Client: The target is an NYN domain-containing protein from Puniceicoccales, possibly just one domain of it.

Its sequence is: MSETKRRKAFFFIDGFNLYHSILAAEKLMPEEQLKWLDIPSFCRSYLPLLGKDVDLGEVHYFSAYADHLQQEAPDKPERHRKFVRALTASKVIAHIGRFYPKQVWSHQLTMWLDAYEEKETDVAIACKVLSLAQRNAFDVAVLVTGDSDFSPLARTFIQDFPHKKIRFAFPFARISKELKQICLDSFTISKEAYQKYQFPDKVRLPSKKFVTIPQEWKPNSG

The starting minibinder, 89 residues long, is: MKLRYQAILEGGNRIVLRIYDENDNILLELSEEYKAEISSARRAARELVRRAARELERRGVENPRKVVRGVREMMEALVAFLEEQFDYF

The two are predicted to dock like this:
């Protein structure tokens, strides 16, 4: 019997980066609804790419609720909250930041536009990765994002934790050439993976109650 | 002479289109309401383009198709921006 110590992989999910990838997949698969994603099952499916003896550890999900839309589109943050409840019922650790008002210059419109930007999640991801690495909580970190702003995190991690691994799982249509060059073992997530790993319509909560898929997210049953 | 035009977002629910003459006087000012849904914003933008085209033709503006093409491109950029603001679950 092998005496090889099993390694532990933590996944760190950039919620909006993944969400926009899901939207891109839905455009190519118009009969599908892919938003009710069973993130832990999806992450587990990629463990073989990380090595022979790798177990799933913690899954960390980072996002922010678009509460600035509460008055005009209240269903949007509510659907997102339902999804996060399903994730936490499946033992995902959620980290919810905030949207901040910002002015954005539009070259096409030649004007400043009032916008909202999710800012805290990138910093929260980087801080959590480094903090957990320092505490020796995992052997492998997998970041589910294609945002090249994580290049400094990747470089710092490689330098400071040479006996640990950092990899990127690029969501469909969100590949970063820069991150791939820094972390050569990074891989891509297919749109078919989103189709394969959906939660059931009802997800059991610890309280023995259920959270139910938003009606707007139900697949066409035709 | 090339007419100047701009789009203004008001109150988080209205697009205002202004078209100016060569002396910077307002030639046309049109508005449409939209809800925080991309289909609603697209509908509002398309209606503004359609209304602008009709008014520029009715008024005999020189080369109205060029102005309308520019207004359409501006409205498409505005809708793309609004889509990013509404595309949250």
């Amino acid at each position: 019997m092998s005496e090889t110590k099993r390694r532990k992989a933590f996944f760190f999910i950039d919620g909006f980066n993944l969400y926009h990838s899901i939207l891109a997949a839905e455009k190519l698969m118009p009969e599908e609804q892919l938003k009710w994603l069973d993130i832990p099952s999806f992450c587990r499916s990629y463990l073989p790419l990380l090595g022979k003896d790798v177990d799933l550890g913690e899954v960390h999900y980072f996002s922010a609720y678009a509460d600035h839309l509460q008055q005009e589109a209240p269903d949007k943050p509510e659907r997102h909250r339902k999804f996060v409840r399903a994730l936490t019922a499946s033992k995902v650790i959620a980290h919810i930041g905030r949207f901040y008002p910002k002015q954005v210059w539009s070259h096409q419109l030649t004007m400043w536009l009032d916008a909202y930007e999710e800012k805290e999640t990138d910093v929260a991801i980087a801080c959590k990765v480094l903090s957990l690495a320092q505490r020796n909580a995992f052997d492998v970190a997998v970041l589910v994002t294609g945002d090249s702003d994580f290049s400094p995190l990747a470089r710092t991690f490689i330098q400071d934790f040479p006996h640990k691994k950092i990899r990127f799982a690029f969501p469909f249509a969100r590949i970063s050439k820069e991150l791939k060059q820094i972390c050569l073992d990074s891989f891509t997530i297919s749109k078919e993976a989103y189709q394969k790993y959906q939660f059931p319509d009802k997800v059991r909560l610890p309280s023995k109650k259920f959270v139910t898929i938003p009606q707007e997210w139900k697949p066409n049953s035709g | 002479m090339k007419l100047r035009y701009q789009a203004i977002l008001e109150g988080g629910n209205r697009i205002v289109l202004r078209i100016y003459d060569e002396n910077d006087n307002i030639l046309l000012e049109l508005s449409e309401e939209y809800k925080a849904e991309i289909s609603s914003a697209r509908r509002a933008a398309r209606e503004l383009v359609r209304r602008a085209a009709r008014e520029l033709e009715r008024r005999g503006v020189e080369n109205p198709r060029k102005v309308v093409r520019g207004v359409r491109e501006m409205m498409e950029a505005l809708v793309a921006f609004l889509e990013e603001q509404f595309d949250y679950f």

What is the site like?

Consultant: The target offers an aromatic cluster of Phe16, Tyr19, His80 and Trp217, the basic Lys76 and Arg79, and a largely nonpolar stretch including Leu109, Met111, Leu113 and Ala115. All structures and binding changes here are computed predictions, not observations. The starting binder has no reliable pose. Each mutant is built on the best design so far, the parent, and compared with it.

Client: Are the binder edits Ala77Asn, in helix 2, and Phe89Asp, at the C-terminus, expected to keep, gain or lose binding?

Consultant: They are likely to lose binding. No dependable pose emerges, so contacts cannot say why.

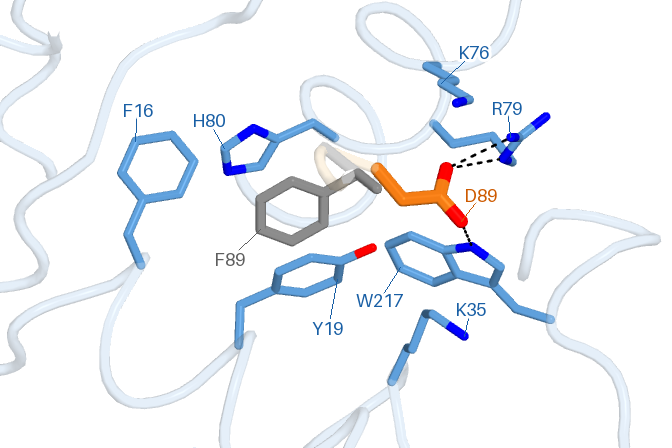
Phe89Asp with target Phe16, Tyr19 and Trp217; close-ups show the old side chain gray, the new orange and target residues blue. These views use one predicted model apiece and draw its polar contacts as dashes; the text follows the consensus of the predictions, so the two can differ.

Client: Any benefit from Glu37Asp in a loop, with Ala77Val and Phe86Leu in helix 2?

Consultant: Yes, a predicted benefit, and this becomes the parent. A pose appears: Val77 rests against target Gln108 and Leu109, and Leu86's backbone hydrogen-bonds to target Lys76. Asp37 makes no lasting contact. No single edit can be credited.

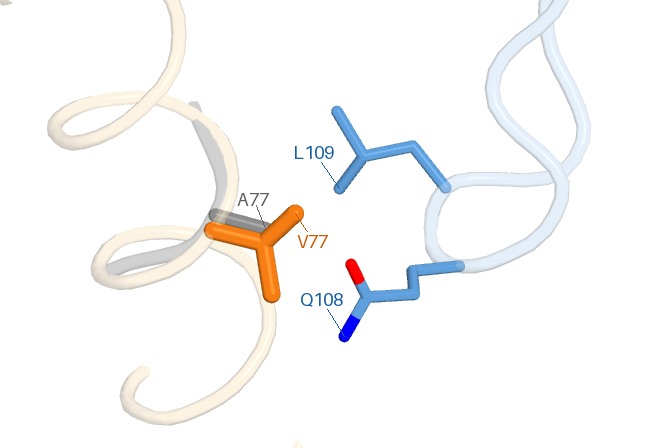
Ala77Val with target Gln108 and Leu109.

Client: Would Ala7Leu and Asp87Arg strengthen the grip? Ala7, in strand 1, grazes target Met111; Asp87, in the tail loop, grazes target Tyr19, His20 and Leu23.

Consultant: No, predicted binding stays roughly level, and the parent stays. Leu7 skims target Leu109 and Met111, Arg87 hydrogen-bonds to target His20, and binder Phe89 reaches target Phe83. Extra contacts need not mean better binding.

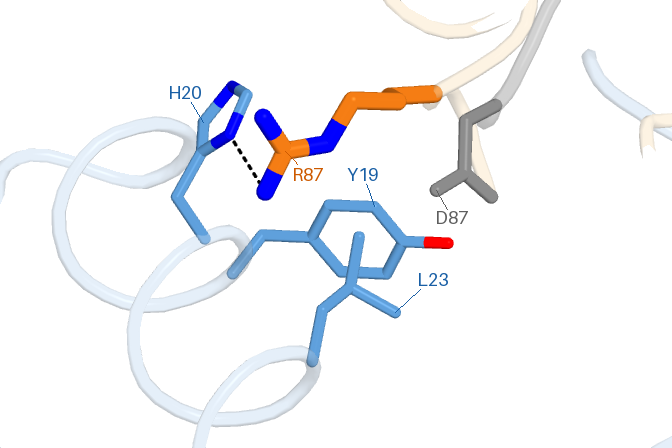
Asp87Arg with target Tyr19, His20 and Leu23.

Client: In the tail, Tyr88 lies against target Phe16 and Ala66, and Phe89 sits in the aromatic cluster. Should Tyr88Phe with Phe89Tyr keep, gain or lose binding?

Consultant: They are likely to keep it, and are not adopted. Phe88 adds target Phe99, while Tyr89 hydrogen-bonds to target Tyr61 and the Gly15 backbone but loses its backbone bond to Trp217. Both rings retain their packing, which may explain the tie.

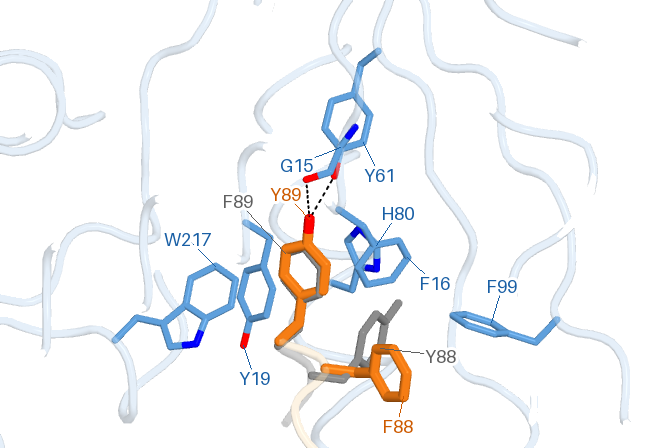
Tyr88Phe and Phe89Tyr with target Gly15, Phe16, Tyr61 and Phe99.

Client: Any benefit from replacing those rings through Tyr88Ile and Phe89Ile, plus Ala36Thr, where a loop touches target Glu72?

Consultant: None; the set is a predicted liability, with no reliable pose. Isoleucine at 89 may fill the aromatic cluster poorly, though that edit is not isolated.

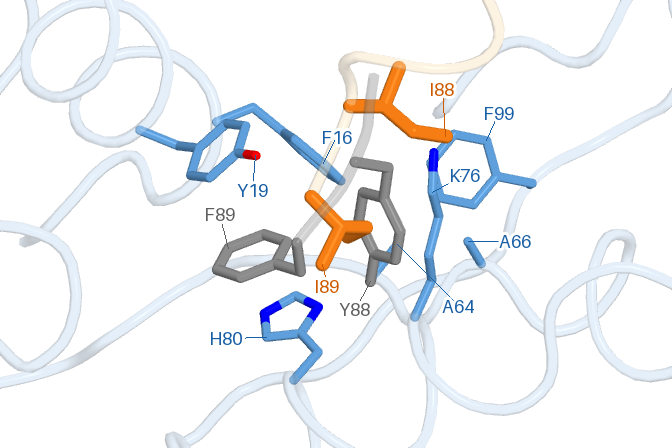
Tyr88Ile and Phe89Ile with target Phe16, Tyr19, Ala66 and His80.

Client: Would Tyr88Asp and Phe89Leu at those same positions, with Ala7Arg near target Met111, tighten the grip?

Consultant: No, the modelled grip is far weaker and the pose uncertain. Plausibly, aspartate is costly to bury against nonpolar groups, and leucine lacks the ring's broad face.

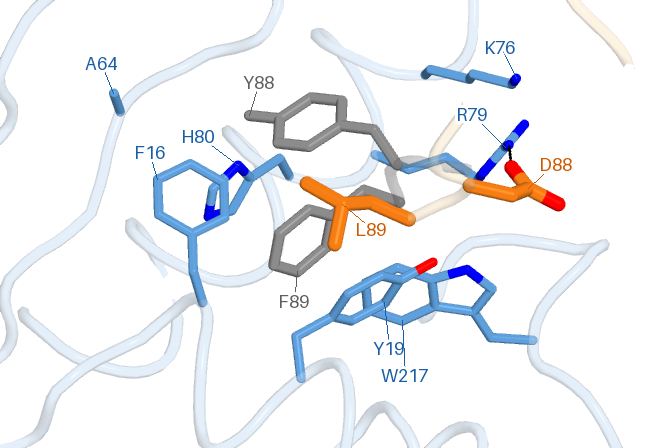
Tyr88Asp and Phe89Leu with target Phe16, Tyr19 and Trp217.

Client: Tyr5, in strand 1, has no stable contact, while Val77 meets target Gln108 and Leu109. What is expected of Tyr5Glu with Val77Ala?

Consultant: Binding is likely to hold, and the parent is unchanged. Ala77 keeps both neighbours, suggesting a small side chain suffices, and binder Glu83 gains a salt bridge to target Lys27.

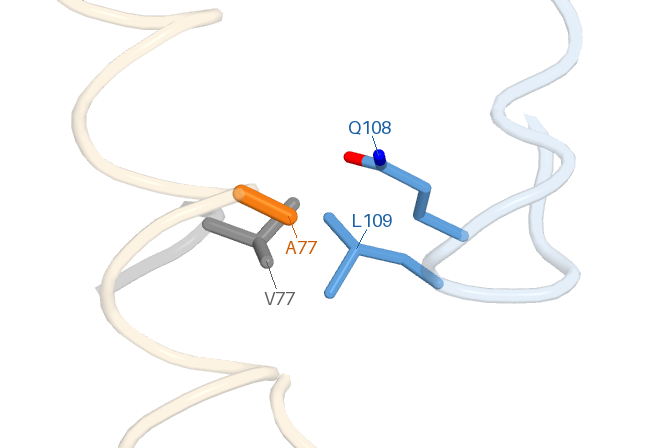
Val77Ala with target Gln108 and Leu109.

Client: Any benefit from Glu83Gln and Leu86Asp in helix 2? Glu83 brushes target Lys27, and Leu86's backbone bonds to target Lys76.

Consultant: None; predicted binding falls and the pose becomes unclear. Aspartate favors helices less than leucine and might unsettle the approach to the tail, but losing Glu83's charge could also matter.

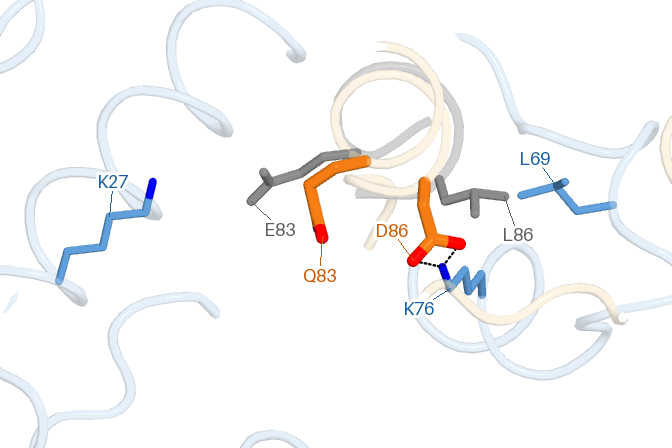
Glu83Gln and Leu86Asp with target Lys27, Leu69 and Lys76.

Client: Would Met74Leu and Tyr88Ile strengthen the grip? Met74, in helix 2, contacts target Leu109; Tyr88 contacts target Phe16 and Ala66.

Consultant: Yes, predicted binding strengthens, making this the parent. Both replacements keep those partners, although residue 88 loses its backbone bond to target Lys76. A ring is evidently optional there, but the contacts don't explain the gain.

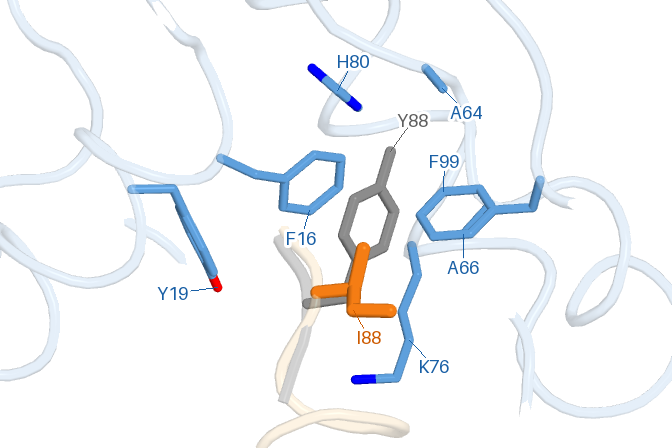
Tyr88Ile with target Phe16, Ala66 and Lys76.

Client: Ile8, in strand 1, just reaches target Met111, and Leu78, in helix 2, leans on target Leu109. Should Ile8Arg with Leu78Ile keep, gain or lose binding?

Consultant: A large gain is likely, and this becomes the parent. Arg8 settles against target Met111, perhaps using the long hydrocarbon part of its side chain. Ile78 still meets target Leu109, where its different branching may fit better. Either could be responsible.

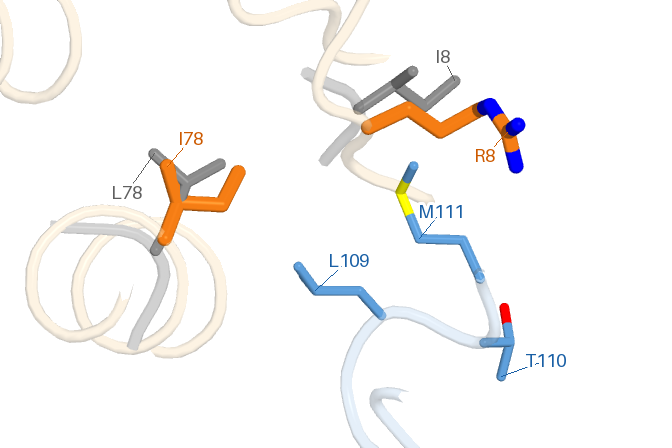
Ile8Arg and Leu78Ile with target Leu109, Thr110 and Met111.

Client: Any benefit from reverting with Ile78Leu beside target Leu109, plus Phe89Tyr in the aromatic cluster?

Consultant: None; it is a large predicted liability. Leu78 keeps its partner, and Tyr89 again bonds to target Gly15 and Tyr61. Tyrosine's earlier tolerance points toward the loss of Ile78, though that was in another background.

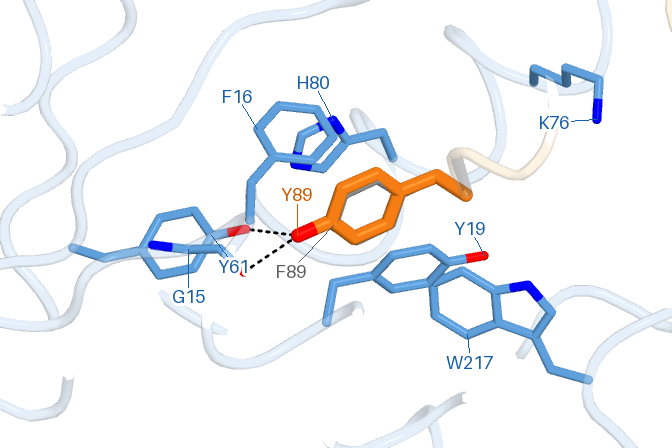
Phe89Tyr with target Gly15, Tyr19, Tyr61 and Trp217.

Client: Would Arg8Met, Leu86Phe and Ile88Tyr improve the grip? On the target, Arg8 meets Met111, Leu86 bonds to Lys76, and Ile88 now touches Phe16, Ala66 and Leu69.

Consultant: No, the computed grip weakens greatly. Met8 retains target Met111, Phe86 picks up target Leu69, and Tyr88 trades Leu69 for target Phe99. The bulkier rings may seat the tail less well, or arginine may be missed.

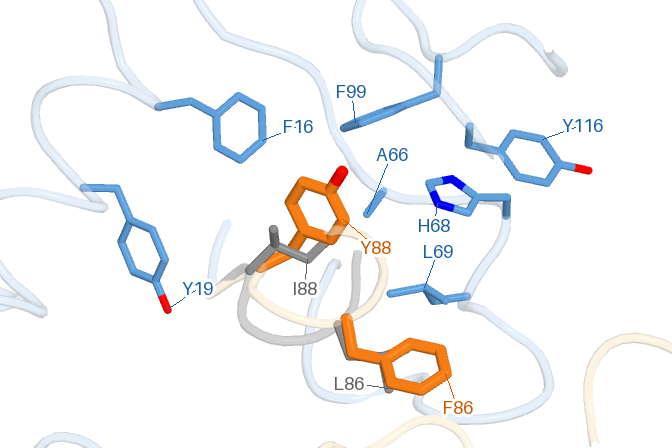
Leu86Phe and Ile88Tyr with target Phe16, Ala66, Leu69 and Phe99.

Client: Leu9, in strand 1, skims target Met111 and Leu113, and Asp87 now rests on target Leu23. How should Leu9Ile with Asp87Arg fare?

Consultant: It is likely to lose heavily. Ile9's contacts are unchanged. Arg87 adds target His20 but comes near target Arg174, while binder Ile88 shifts from target Leu69 to Phe99. Charge repulsion may contribute, although an earlier parent tolerated Arg87 alongside Ala7Leu.

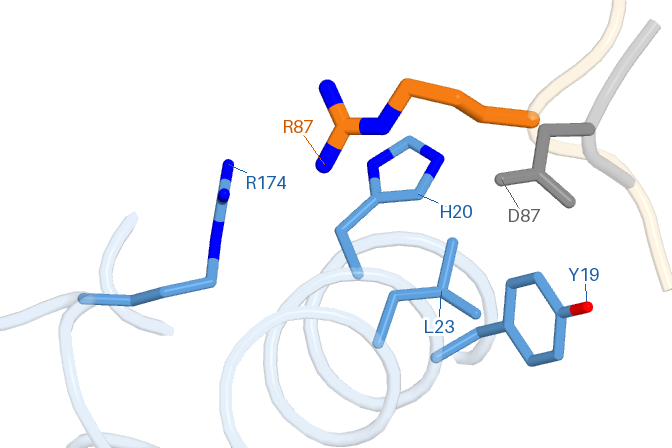
Asp87Arg with target His20, Leu23 and Arg174.

Client: Any benefit from Ala36Arg and Leu74Phe? Ala36 sits against target Glu72, and Leu74 now only brushes target Gln108 and Leu109.

Consultant: None; predicted binding drops sharply, leaving no trustworthy pose. Arginine beside glutamate looks attractive, but either enlarged side chain may crowd the interface.

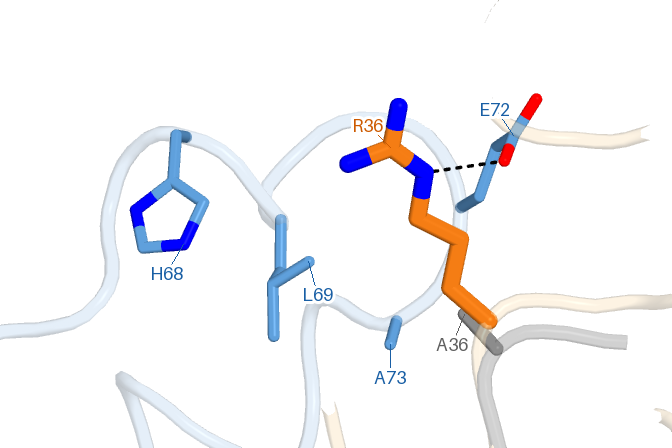
Ala36Arg with target Leu69, Glu72 and Ala73.

Client: Would Arg8Gly, at target Met111, and Val77Ala, at target Gln108 and Leu109, strengthen the grip?

Consultant: No, it is predicted to be much weaker. Ala77 keeps its neighbours, whereas Gly8 hardly reaches target Met111. Since Ala77 was tolerated before, glycine is the likelier cause: it removes packing and may loosen the strand.

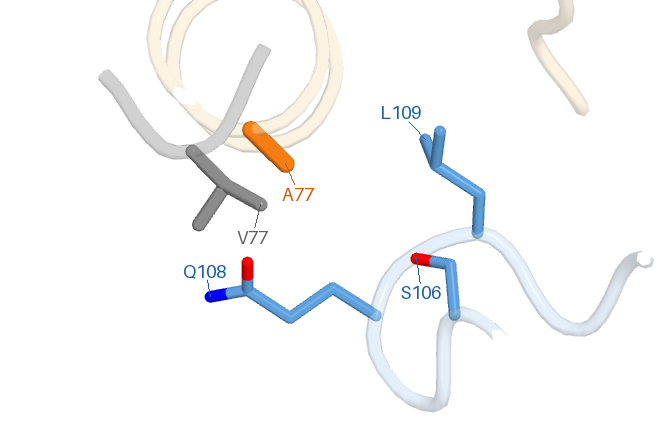
Val77Ala with target Ser106, Gln108 and Leu109.

Client: Phe81, in helix 2, covers target Leu113 and Ala115, and Phe89 occupies the aromatic cluster. Should Phe81Asn with Phe89Met keep, gain or lose binding?

Consultant: A large loss is likely, with no settled pose. Removing both rings probably weakens separate hydrophobic anchors, though their shares cannot be told apart.

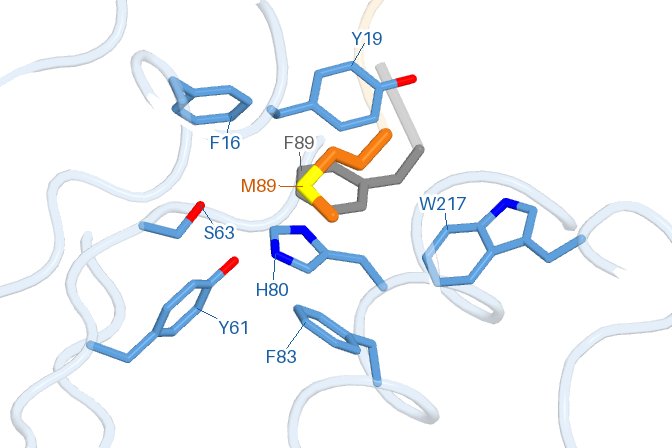
Phe89Met with target Phe16, Tyr19, His80 and Trp217.

Client: Any benefit from Gln85Lys and Asp87Gln? Gln85, in helix 2, touches target Ala115 and hydrogen-bonds to the target's Tyr116 backbone; Asp87 meets target Leu23.

Consultant: None; the pair is a severe predicted liability. Gln87 keeps its partner, but Lys85 only grazes target Leu69 and Asp114, and binder Ile88 loses Leu69. The missing hydrogen bond from Gln85's amide is a plausible cause.

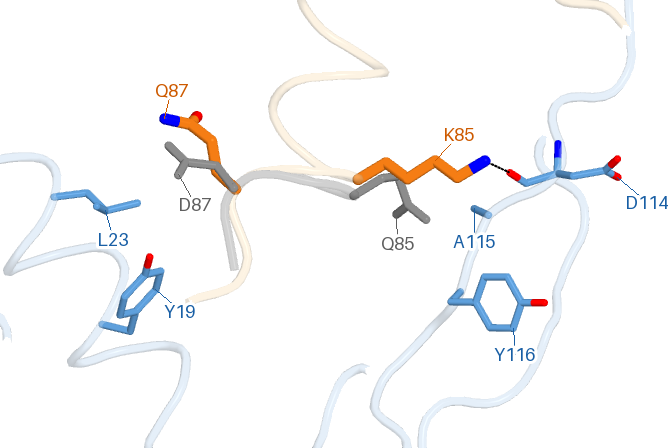
Gln85Lys and Asp87Gln with target Leu23, Ala115 and Tyr116.

Client: Would Ile78Leu, at target Leu109, and Asp87Arg, at target Leu23, strengthen the grip?

Consultant: No, modelled binding is far weaker, with no reliable pose to explain it. Each edit also appears in another heavy loss from this parent, so both are suspect.

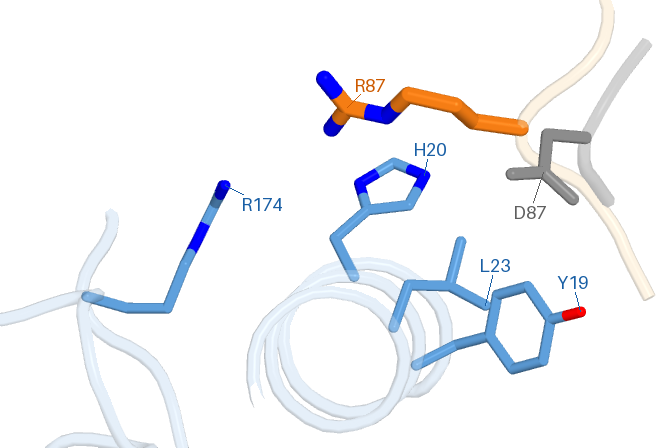
Asp87Arg with target Tyr19, His20, Leu23 and Arg174.

Client: Which design is best overall?

Consultant: The one carrying Ile8Arg, Glu37Asp, Met74Leu, Ala77Val, Leu78Ile, Phe86Leu and Tyr88Ile. It has a confidently modelled interface and far better predicted binding than the start.

Its sequence is: MKLRYQARLEGGNRIVLRIYDENDNILLELSEEYKADISSARRAARELVRRAARELERRGVENPRKVVRGVRELMEVIVAFLEEQLDIF

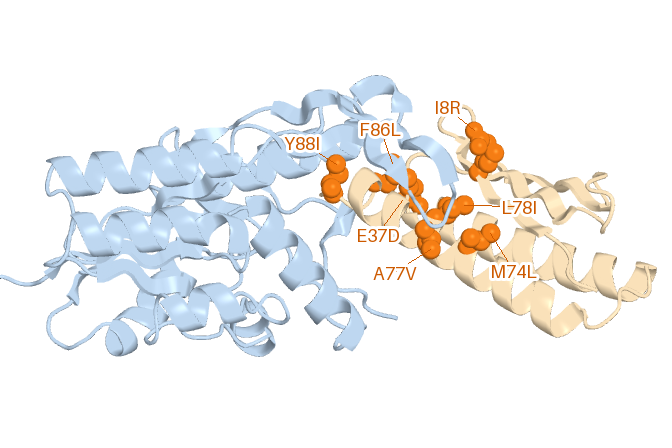
The final complex, with the target pale blue, the binder pale orange and side chains differing from the start as orange spheres.

Client: What does this target want from a binder?

Consultant: The predictions favor a terminal aromatic residue, Phe89, nestled among target Phe16, Tyr19, His80 and Trp217, with its backbone bonded to target Tyr19, Arg79 and Trp217. Before it, they favor nonpolar Ile88 against target Phe16, Ala66 and Leu69, short Asp87 at target Leu23, and helix-friendly Leu86, whose backbone bonds to target Lys76.

Along the target's nonpolar stretch, they favor the binder's long Arg8 on Met111, branched Ile78 on Leu109, aromatic Phe81 on Leu113 and Ala115, and Gln85's amide at the Tyr116 backbone. A small nonpolar residue seems enough at binder position 77.

They disfavor mutants that remove the binder's rings at 81 or 89, put aspartate at 86 or 88, enlarge 36 and 74, or replace Arg8, Ile78, Gln85 or Asp87 in the best design. Because edits always come in groups, these assignments are inferences. Overall, the predictions favor preserving close packing over adding polar contacts.